User: Which surface does this nanobody cover on its target, a sulfurtransferase from Cytophagales?

Target: MKQIIEIELFDIEKLKNFLVVDIREREEFLEKNIGGINIPAHEITTRIAEIEAKENLVIVCSNGLRSSIMARVIHKKIPTANVYHLSEGIFQ

Starting nanobody: EVQLVESGGGLVQPGGSLTLSCAASGSTGIIPLMAWYRQAPGKKRELVAEITLSLKTGYMDSVKGRFTISRDNAKNSVYLQMNSLRAEDTAVYYCAAETIDDDLDVSLHWGQGTLVTVSS

Modelled complex:
């Protein structure tokens, strides 16, 4: 199950054993978020240990464009994880 | 080193239009995403619009239908056409570029900002 999967916010309810990873800057996360962990995109490499053990990762950003890019990066770094991203972001 | 230089800010009346420009220079490599953020006095910086290398776009709700982001990949430049401007659009506008290096390290680069003032 080594793939990148586009989902919408409603589809998160169907996932089990997942972690939401919000890749926006800390100020954006603190202002409004849907939970999970905040790892700004430029910190992913140094903080990969915080997410590499999870089977299912849901990468999110504002409107889905950055998370689409980052999902591909994370998939290459953690090939054993199922990587999802919100195609429309958290502000659908 | 990536450098971003914004231009096009100024004073405009409500209902008016402005076009912001931003050119990326230096050791840019591939720039998968460019964006415009803004920061009004006393407020946190917020995403306004973004555009990918493949020209997919995203906008914050309050600017949809009024602002258009575009990109010239040959020039590593991004533009923001702002129409139907309102007083609430007054802010310093920042160009941003997201780069990915050969080690898959992501960096986010910022310009110095250009002021847009919407006032009668």
């Amino acid at each position: 199950m080594k793939q990148i999967i586009e989902i919408e916010l409603f589809d998160i309810e169907k996932l089990k054993n997942f972690l939401v990873v919000d890749i926006r800057e800390r100020e954006e996360f603190l202002e409004k978020n849907i939970g999970g962990i905040n790892i700004p995109a430029h910190e992913i490499t140094t903080r990969i240990a915080e997410i590499e053990a999870k089977e299912n990762l849901v990468i999110v950003c504002s409107n889905g464009l950055r998370s689409s890019i980052m999902a591909r990066v994370i998939h290459k770094k953690i090939p054993t994880a199922n990587v999802y991203h919100l195609s429309e972001g958290i502000f659908q | 080193e990536v450098q971003l230089v914004e231009s096009g800010g100024g004073l405009v009346q409500p209902g008016g239009s402005l076009t912001l420009s931003c050119a990326a220079s230096g050791s840019t490599g591939i720039i998968p995403l460019m964006a415009w953020y803004r920061q009004a006095p006393g407020k946190k910086r917020e995403l306004v619009a973004e555009i990918t290398l493949s020209l997919k776009t995203g906008y914050m709700d309050s600017v949809k239908g009024r602002f258009t982001i575009s990109r010239d990949n040959a020039k590593n430049s991004v533009y923001l056409q702002m129409n139907s401007l309102r007083a609430e659009d007054t802010a310093v506008y920042y160009c941003a570029a997201e780069t990915i290096d050969d080690d898959l390290d992501v960096s986010l680069h910022w310009g110095q900002g250009t002021l847009v003032t919407v006032s009668s």

Reply: It covers a mostly helical patch. The target's Ala41, Leu65, Ile69, Met70 and Val73 provide nonpolar surface, among polar and charged residues such as Glu25, Glu28, Asn63, Arg66, Lys76 and Lys77. Numbering is sequential along each chain, with no antibody scheme. All structures and outcomes here are computed predictions, untested by experiment.

User: Call the best design so far the parent. The first mutant is Leu104Asp/Leu108Thr, in CDR3, where Leu104 rests against target Lys76 and Leu108 against target Glu25. I claim mutant and parent bind about equally. True or false?

Reply: False; the mutant is predicted to bind better and becomes the parent. Asp104 adds a salt bridge to Lys76, and Thr108 meets target His42. Target Arg66 trades binder Glu98 for Tyr37 and Glu50, while binder Trp110 settles against Glu25. The new charge pair plausibly helps, but this mutant cannot separate the changes.

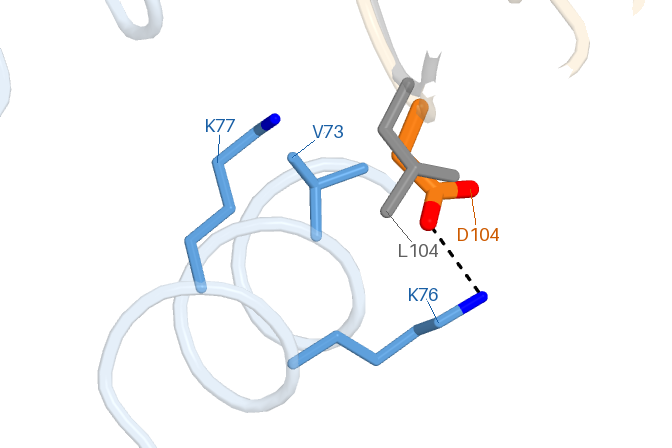
Leu104Asp beside target Val73, Lys76 and Lys77, with the old side chain gray, the new one orange and target residues blue. These views use one predicted model apiece and draw its polar contacts as dashes; the text counts only contacts that most of the models share.

User: Leu33 in CDR1 lies against target Leu65, Arg66 and Ile69. True or false: Leu33Lys would cost some binding.

Reply: True, the predicted loss is large. No reliable bound arrangement emerges, probably because lysine puts a positive charge against nonpolar side chains and beside an arginine.

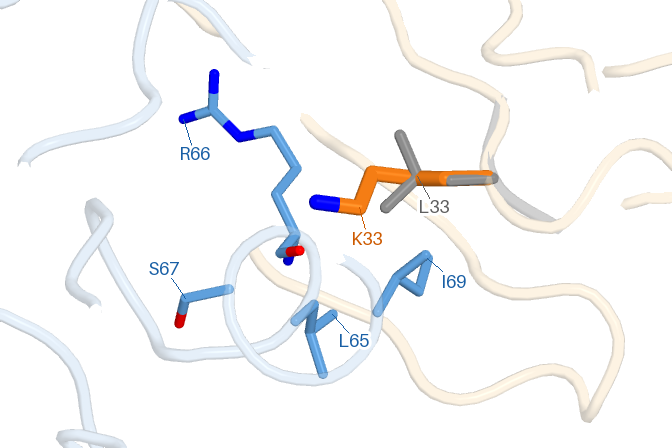
Leu33Lys overlaid on the parent's pose, with target Leu65, Arg66, Ser67 and Ile69.

User: So if I introduce Leu33Phe at that same spot, does binding go down?

Reply: Yes, predicted binding drops. Phenylalanine keeps target Arg66 but loses Leu65 and Ile69, and Arg66 switches from binder Tyr37 and Glu50 back to Glu98. Being nonpolar is apparently not enough, and leucine's shape seems to fit better than a flat ring.

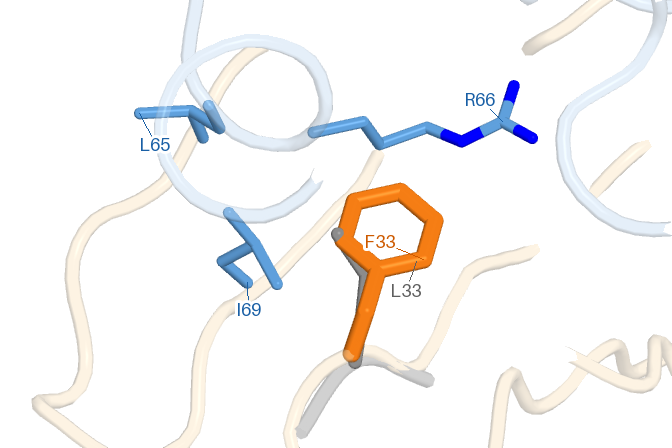
Leu33Phe with target Leu65, Arg66 and Ile69.

User: Gly58 in CDR2 only grazes target Asn63 and Leu65. What happens to binding with Gly58Asn?

Reply: It is expected to get much weaker, and the mutant cannot be placed with confidence. There may be no room for a side chain, or the backbone may need glycine's flexibility.

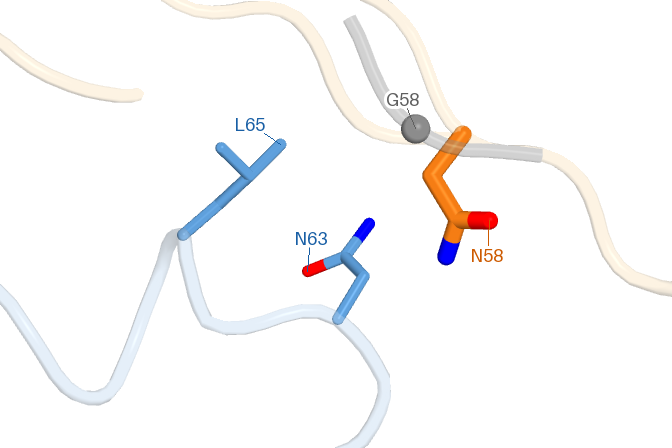
Gly58Asn near target Asn63 and Leu65.

User: Gly58Ile/Asp105Ser changes that glycine along with CDR3's Asp105, which hydrogen-bonds to target Thr45 and pairs with target Lys77. Is it an improvement or a regression?

Reply: A large predicted regression, with no convincing complex. Isoleucine may crowd position 58, and serine cannot form a salt bridge. Since replacing the glycine alone is damaging, the serine need not be responsible.

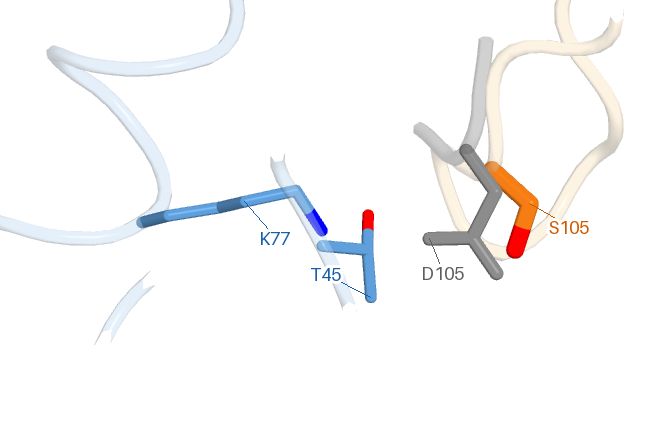
Asp105Ser superimposed on the parent's pose, with target Thr45 and Lys77.

User: Val106 in CDR3 nestles against target Ala41 and Met70. My claim is that Val106Tyr binds about as well as the parent. True or false?

Reply: False; its modelled binding is worse. Tyrosine keeps those partners and reaches target Ile69, and binder Ile100 gains target Ile69 and Val73, but binder Trp110 leaves target Glu25. Accommodating the ring may shift the interface in a way that the added contacts do not repay.

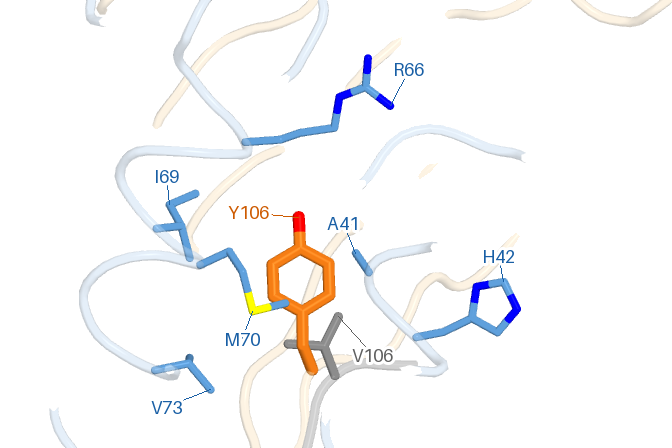
Val106Tyr among target Ala41, His42, Arg66, Ile69, Met70 and Val73.

User: Binder Asp104 lies against target Lys76 and forms a salt bridge with it. True or false: Asp104Val would sacrifice binding.

Reply: True, much of the predicted binding is lost, and the mutant's placement becomes uncertain. Valine cannot pair with the lysine's charge, and its branching near the backbone may also strain the loop.

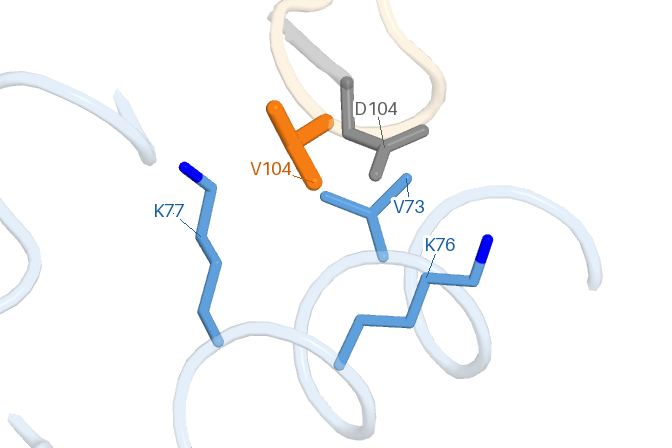
Asp104Val with target Val73, Lys76 and Lys77.

User: Glu50 in CDR2 hydrogen-bonds to target Asn63, touches Leu65 and pairs with Arg66. If I introduce Glu50Val/Gly58Leu, also replacing the nearby glycine, does binding fall?

Reply: Yes, it falls steeply in the prediction, which yields no dependable binding mode. Valine cannot supply glutamate's polar interactions, and leucine adds bulk where glycine seems preferred. Either could account for the loss.

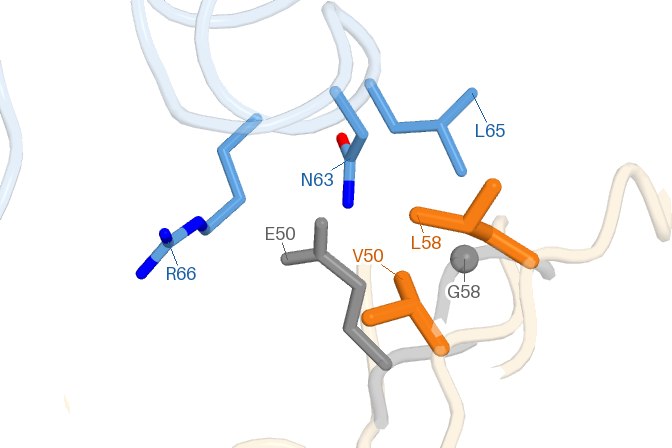
Glu50Val/Gly58Leu with target Asn63, Leu65 and Arg66.

User: Thr57 in CDR2 makes only glancing contact with target Leu65. What happens if we go with Thr57Lys?

Reply: Predicted binding improves, and this mutant becomes the parent. Lysine likewise just brushes Leu65, while framework Tyr37 now rests against target Glu28. The local contacts do not explain the gain, which may be indirect.

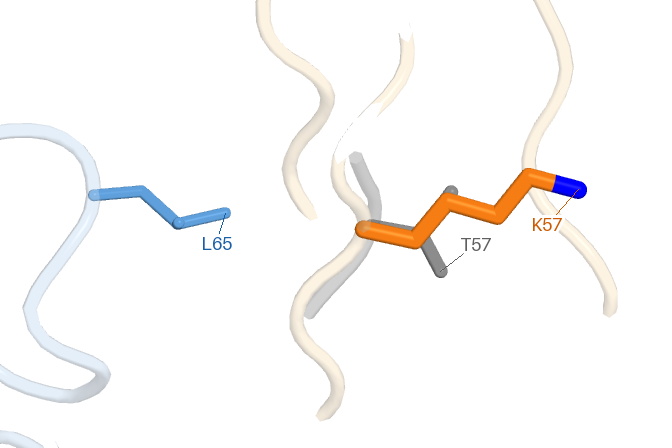
Thr57Lys near target Leu65.

User: In CDR3, Asp105 engages target Thr45 and Lys77, and Thr108 touches target His42. Is Asp105Asn/Thr108Pro a step up or down from the parent?

Reply: A large step down in computed binding. The Thr45 and His42 contacts survive, but the Lys77 salt bridge goes. Binder Leu33 also loses target Leu65, and binder Tyr37 loses target Glu28. The missing charge could matter, or proline could distort the loop and disturb distant contacts.

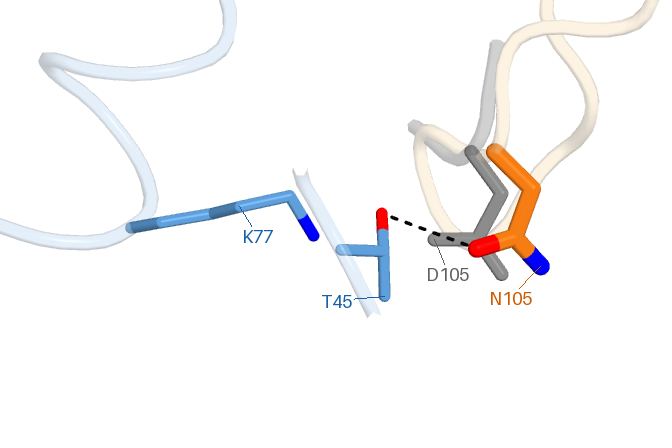
Asp105Asn with target Thr45 and Lys77.

User: Asp104Leu restores the binder's starting residue in place of the salt bridge to target Lys76. I claim binding stays about equal. True or false?

Reply: False; the mutant is predicted to bind worse. Leucine touches Lys76 without pairing with its charge, and binder Tyr37 no longer packs against target Glu28. This isolates position 104 and supports a real contribution from aspartate within the predictions.

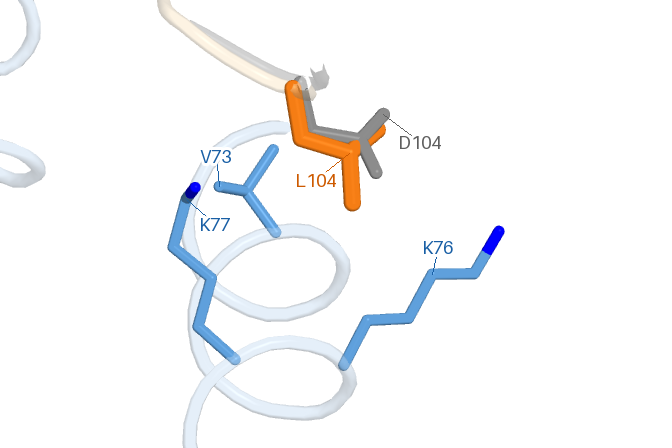
Asp104Leu beside target Val73, Lys76 and Lys77.

User: Back to binder Glu50, the partner of target Asn63, Leu65 and Arg66. True or false: Glu50Tyr would cost binding.

Reply: True, a heavy loss is predicted, with no trustworthy docked structure. Tyrosine removes the charge facing Arg66 and is probably too bulky. With binder Gly58 intact here, position 50 appears to matter by itself.

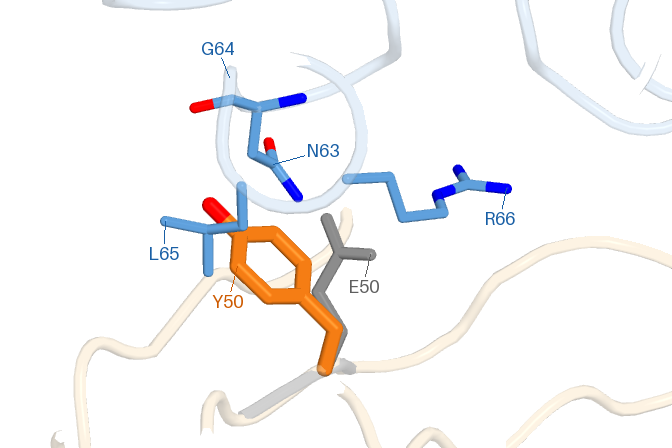
Glu50Tyr laid over the parent's pose, with target Asn63, Gly64, Leu65 and Arg66.

User: Lys56 in CDR2 leans on target Leu65. So if I introduce Lys56Tyr, does binding go down?

Reply: Yes, modelled binding drops sharply. Tyrosine still meets Leu65, but binder Tyr37 loses its hydrogen bond to target Glu28, and binder Met60 leaves target Phe91. A flexible, positive side chain may seat the nanobody better than a rigid ring.

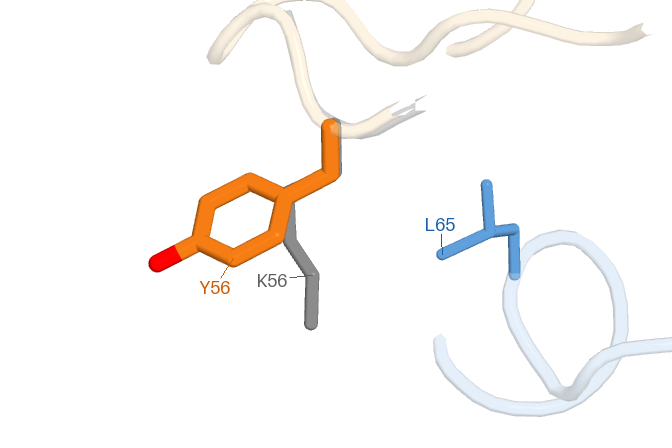
Lys56Tyr beside target Leu65.

User: What happens with Val106Ile, where the binder's valine meets target Ala41 and Met70?

Reply: Binding is predicted to get far weaker. Isoleucine touches the same residues, so the contacts offer no explanation. With tyrosine also behind valine, the site may need a precise shape, though size alone cannot explain why the smaller change costs more.

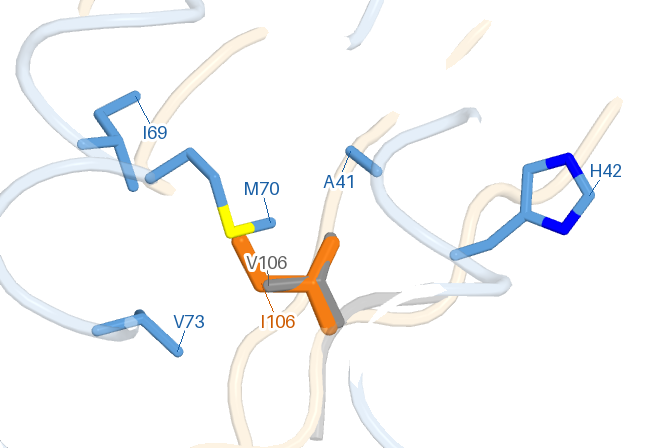
Val106Ile among target Ala41, His42, Ile69, Met70 and Val73.

User: In CDR2, Lys57 skims target Leu65 and Tyr59 skims target Asn63. Is Lys57Met/Tyr59Asn an improvement or a regression?

Reply: A regression in predicted binding. Both new residues keep the same faint contacts, which leaves the cause unclear. Lysine's charge or tyrosine's support of the loop might matter, but their effects cannot be separated here.

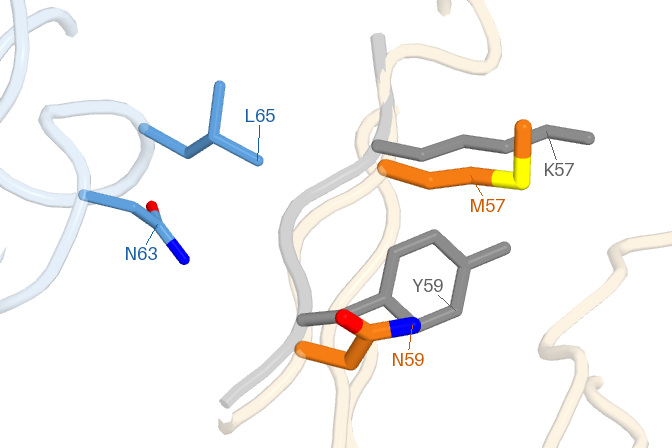
Lys57Met/Tyr59Asn near target Asn63 and Leu65.

User: Glu98 in CDR3 sits against target Arg66. I claim Glu98Leu and the parent bind about equally. True or false?

Reply: False; the mutant is predicted to bind far better and becomes the parent. Leucine only lightly contacts target Ala41, Arg66 and Ile69. Binder Arg45 gains a backbone hydrogen bond with target Glu27, and binder Val106 reaches target Val73. The backbone bond to target Lys77 passes from binder Asp103 to Asp104, while binder Thr108 leaves target His42. With Arg66 already paired to binder Glu50, leucine may spare the cost of burying an unpaired charge near nonpolar surface.

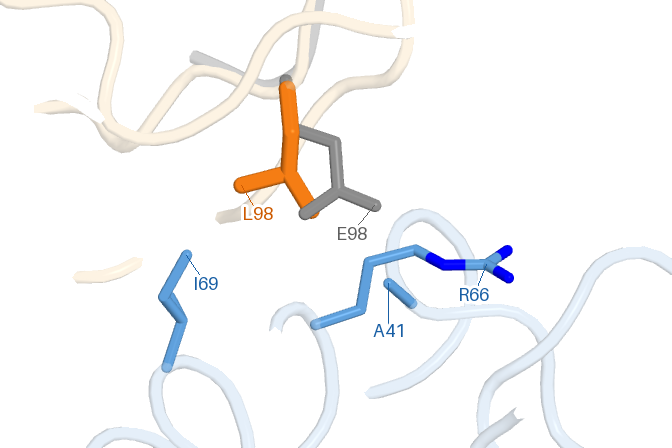
Glu98Leu with target Ala41, Arg66 and Ile69.

User: Binder Lys56 touches target Leu65, and binder Asp105 holds target Thr45 and Lys77. True or false: Lys56Arg/Asp105Asn would give up some binding.

Reply: False; predicted binding is roughly retained, and the parent stays. Arginine keeps Leu65, and asparagine keeps the Thr45 hydrogen bond without the Lys77 salt bridge. That bridge seems dispensable unless arginine compensates, which makes proline the likelier cause of the loss in Asp105Asn/Thr108Pro.

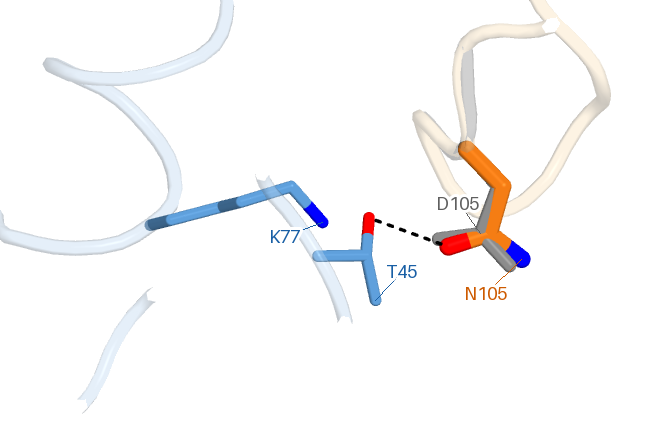
Asp105Asn beside target Thr45 and Lys77.

User: Which design comes out best overall?

Reply: The one carrying Thr57Lys/Glu98Leu/Leu104Asp/Leu108Thr. It is predicted to bind far better than the start, with a confidently modelled interface.

Its sequence: EVQLVESGGGLVQPGGSLTLSCAASGSTGIIPLMAWYRQAPGKKRELVAEITLSLKKGYMDSVKGRFTISRDNAKNSVYLQMNSLRAEDTAVYYCAALTIDDDDDVSTHWGQGTLVTVSS

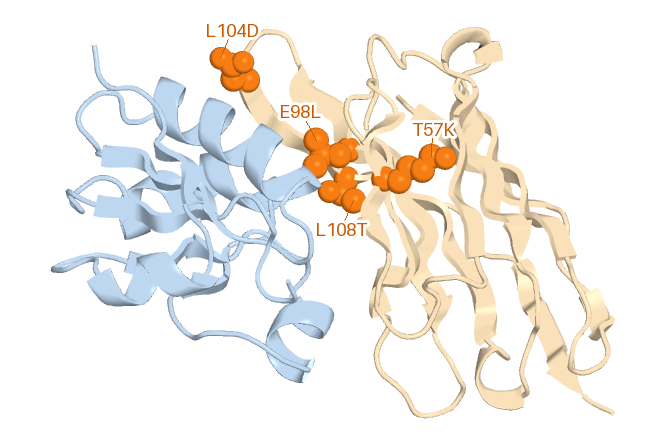
The final complex, with the target pale blue, the binder pale orange and side chains that differ from the start as orange spheres.

User: What does this target want from a binder?

Reply: The predictions favor closely fitted nonpolar side chains over its nonpolar patch: Leu33 against target Leu65 and Ile69, Val106 against target Ala41, Met70 and Val73, and leucine over glutamate at binder position 98. They favor acids where these pair with the target's bases, namely Glu50 with Arg66 and Asp104 with Lys76. Framework Tyr37 adds hydrogen bonds to target Glu28 and Arg66.

In CDR2 they prefer glycine at 58, lysine at 57 and a long, positive side chain at 56. Binder position 105 appears to accept aspartate or asparagine for bonding to target Thr45, at least with arginine at 56.

They argue against lysine at binder position 33, aromatic replacements at 33, 50, 56 or 106, nonpolar residues at 104 and probably proline at 108. Even a change as modest as valine to isoleucine at 106 is strongly disfavored.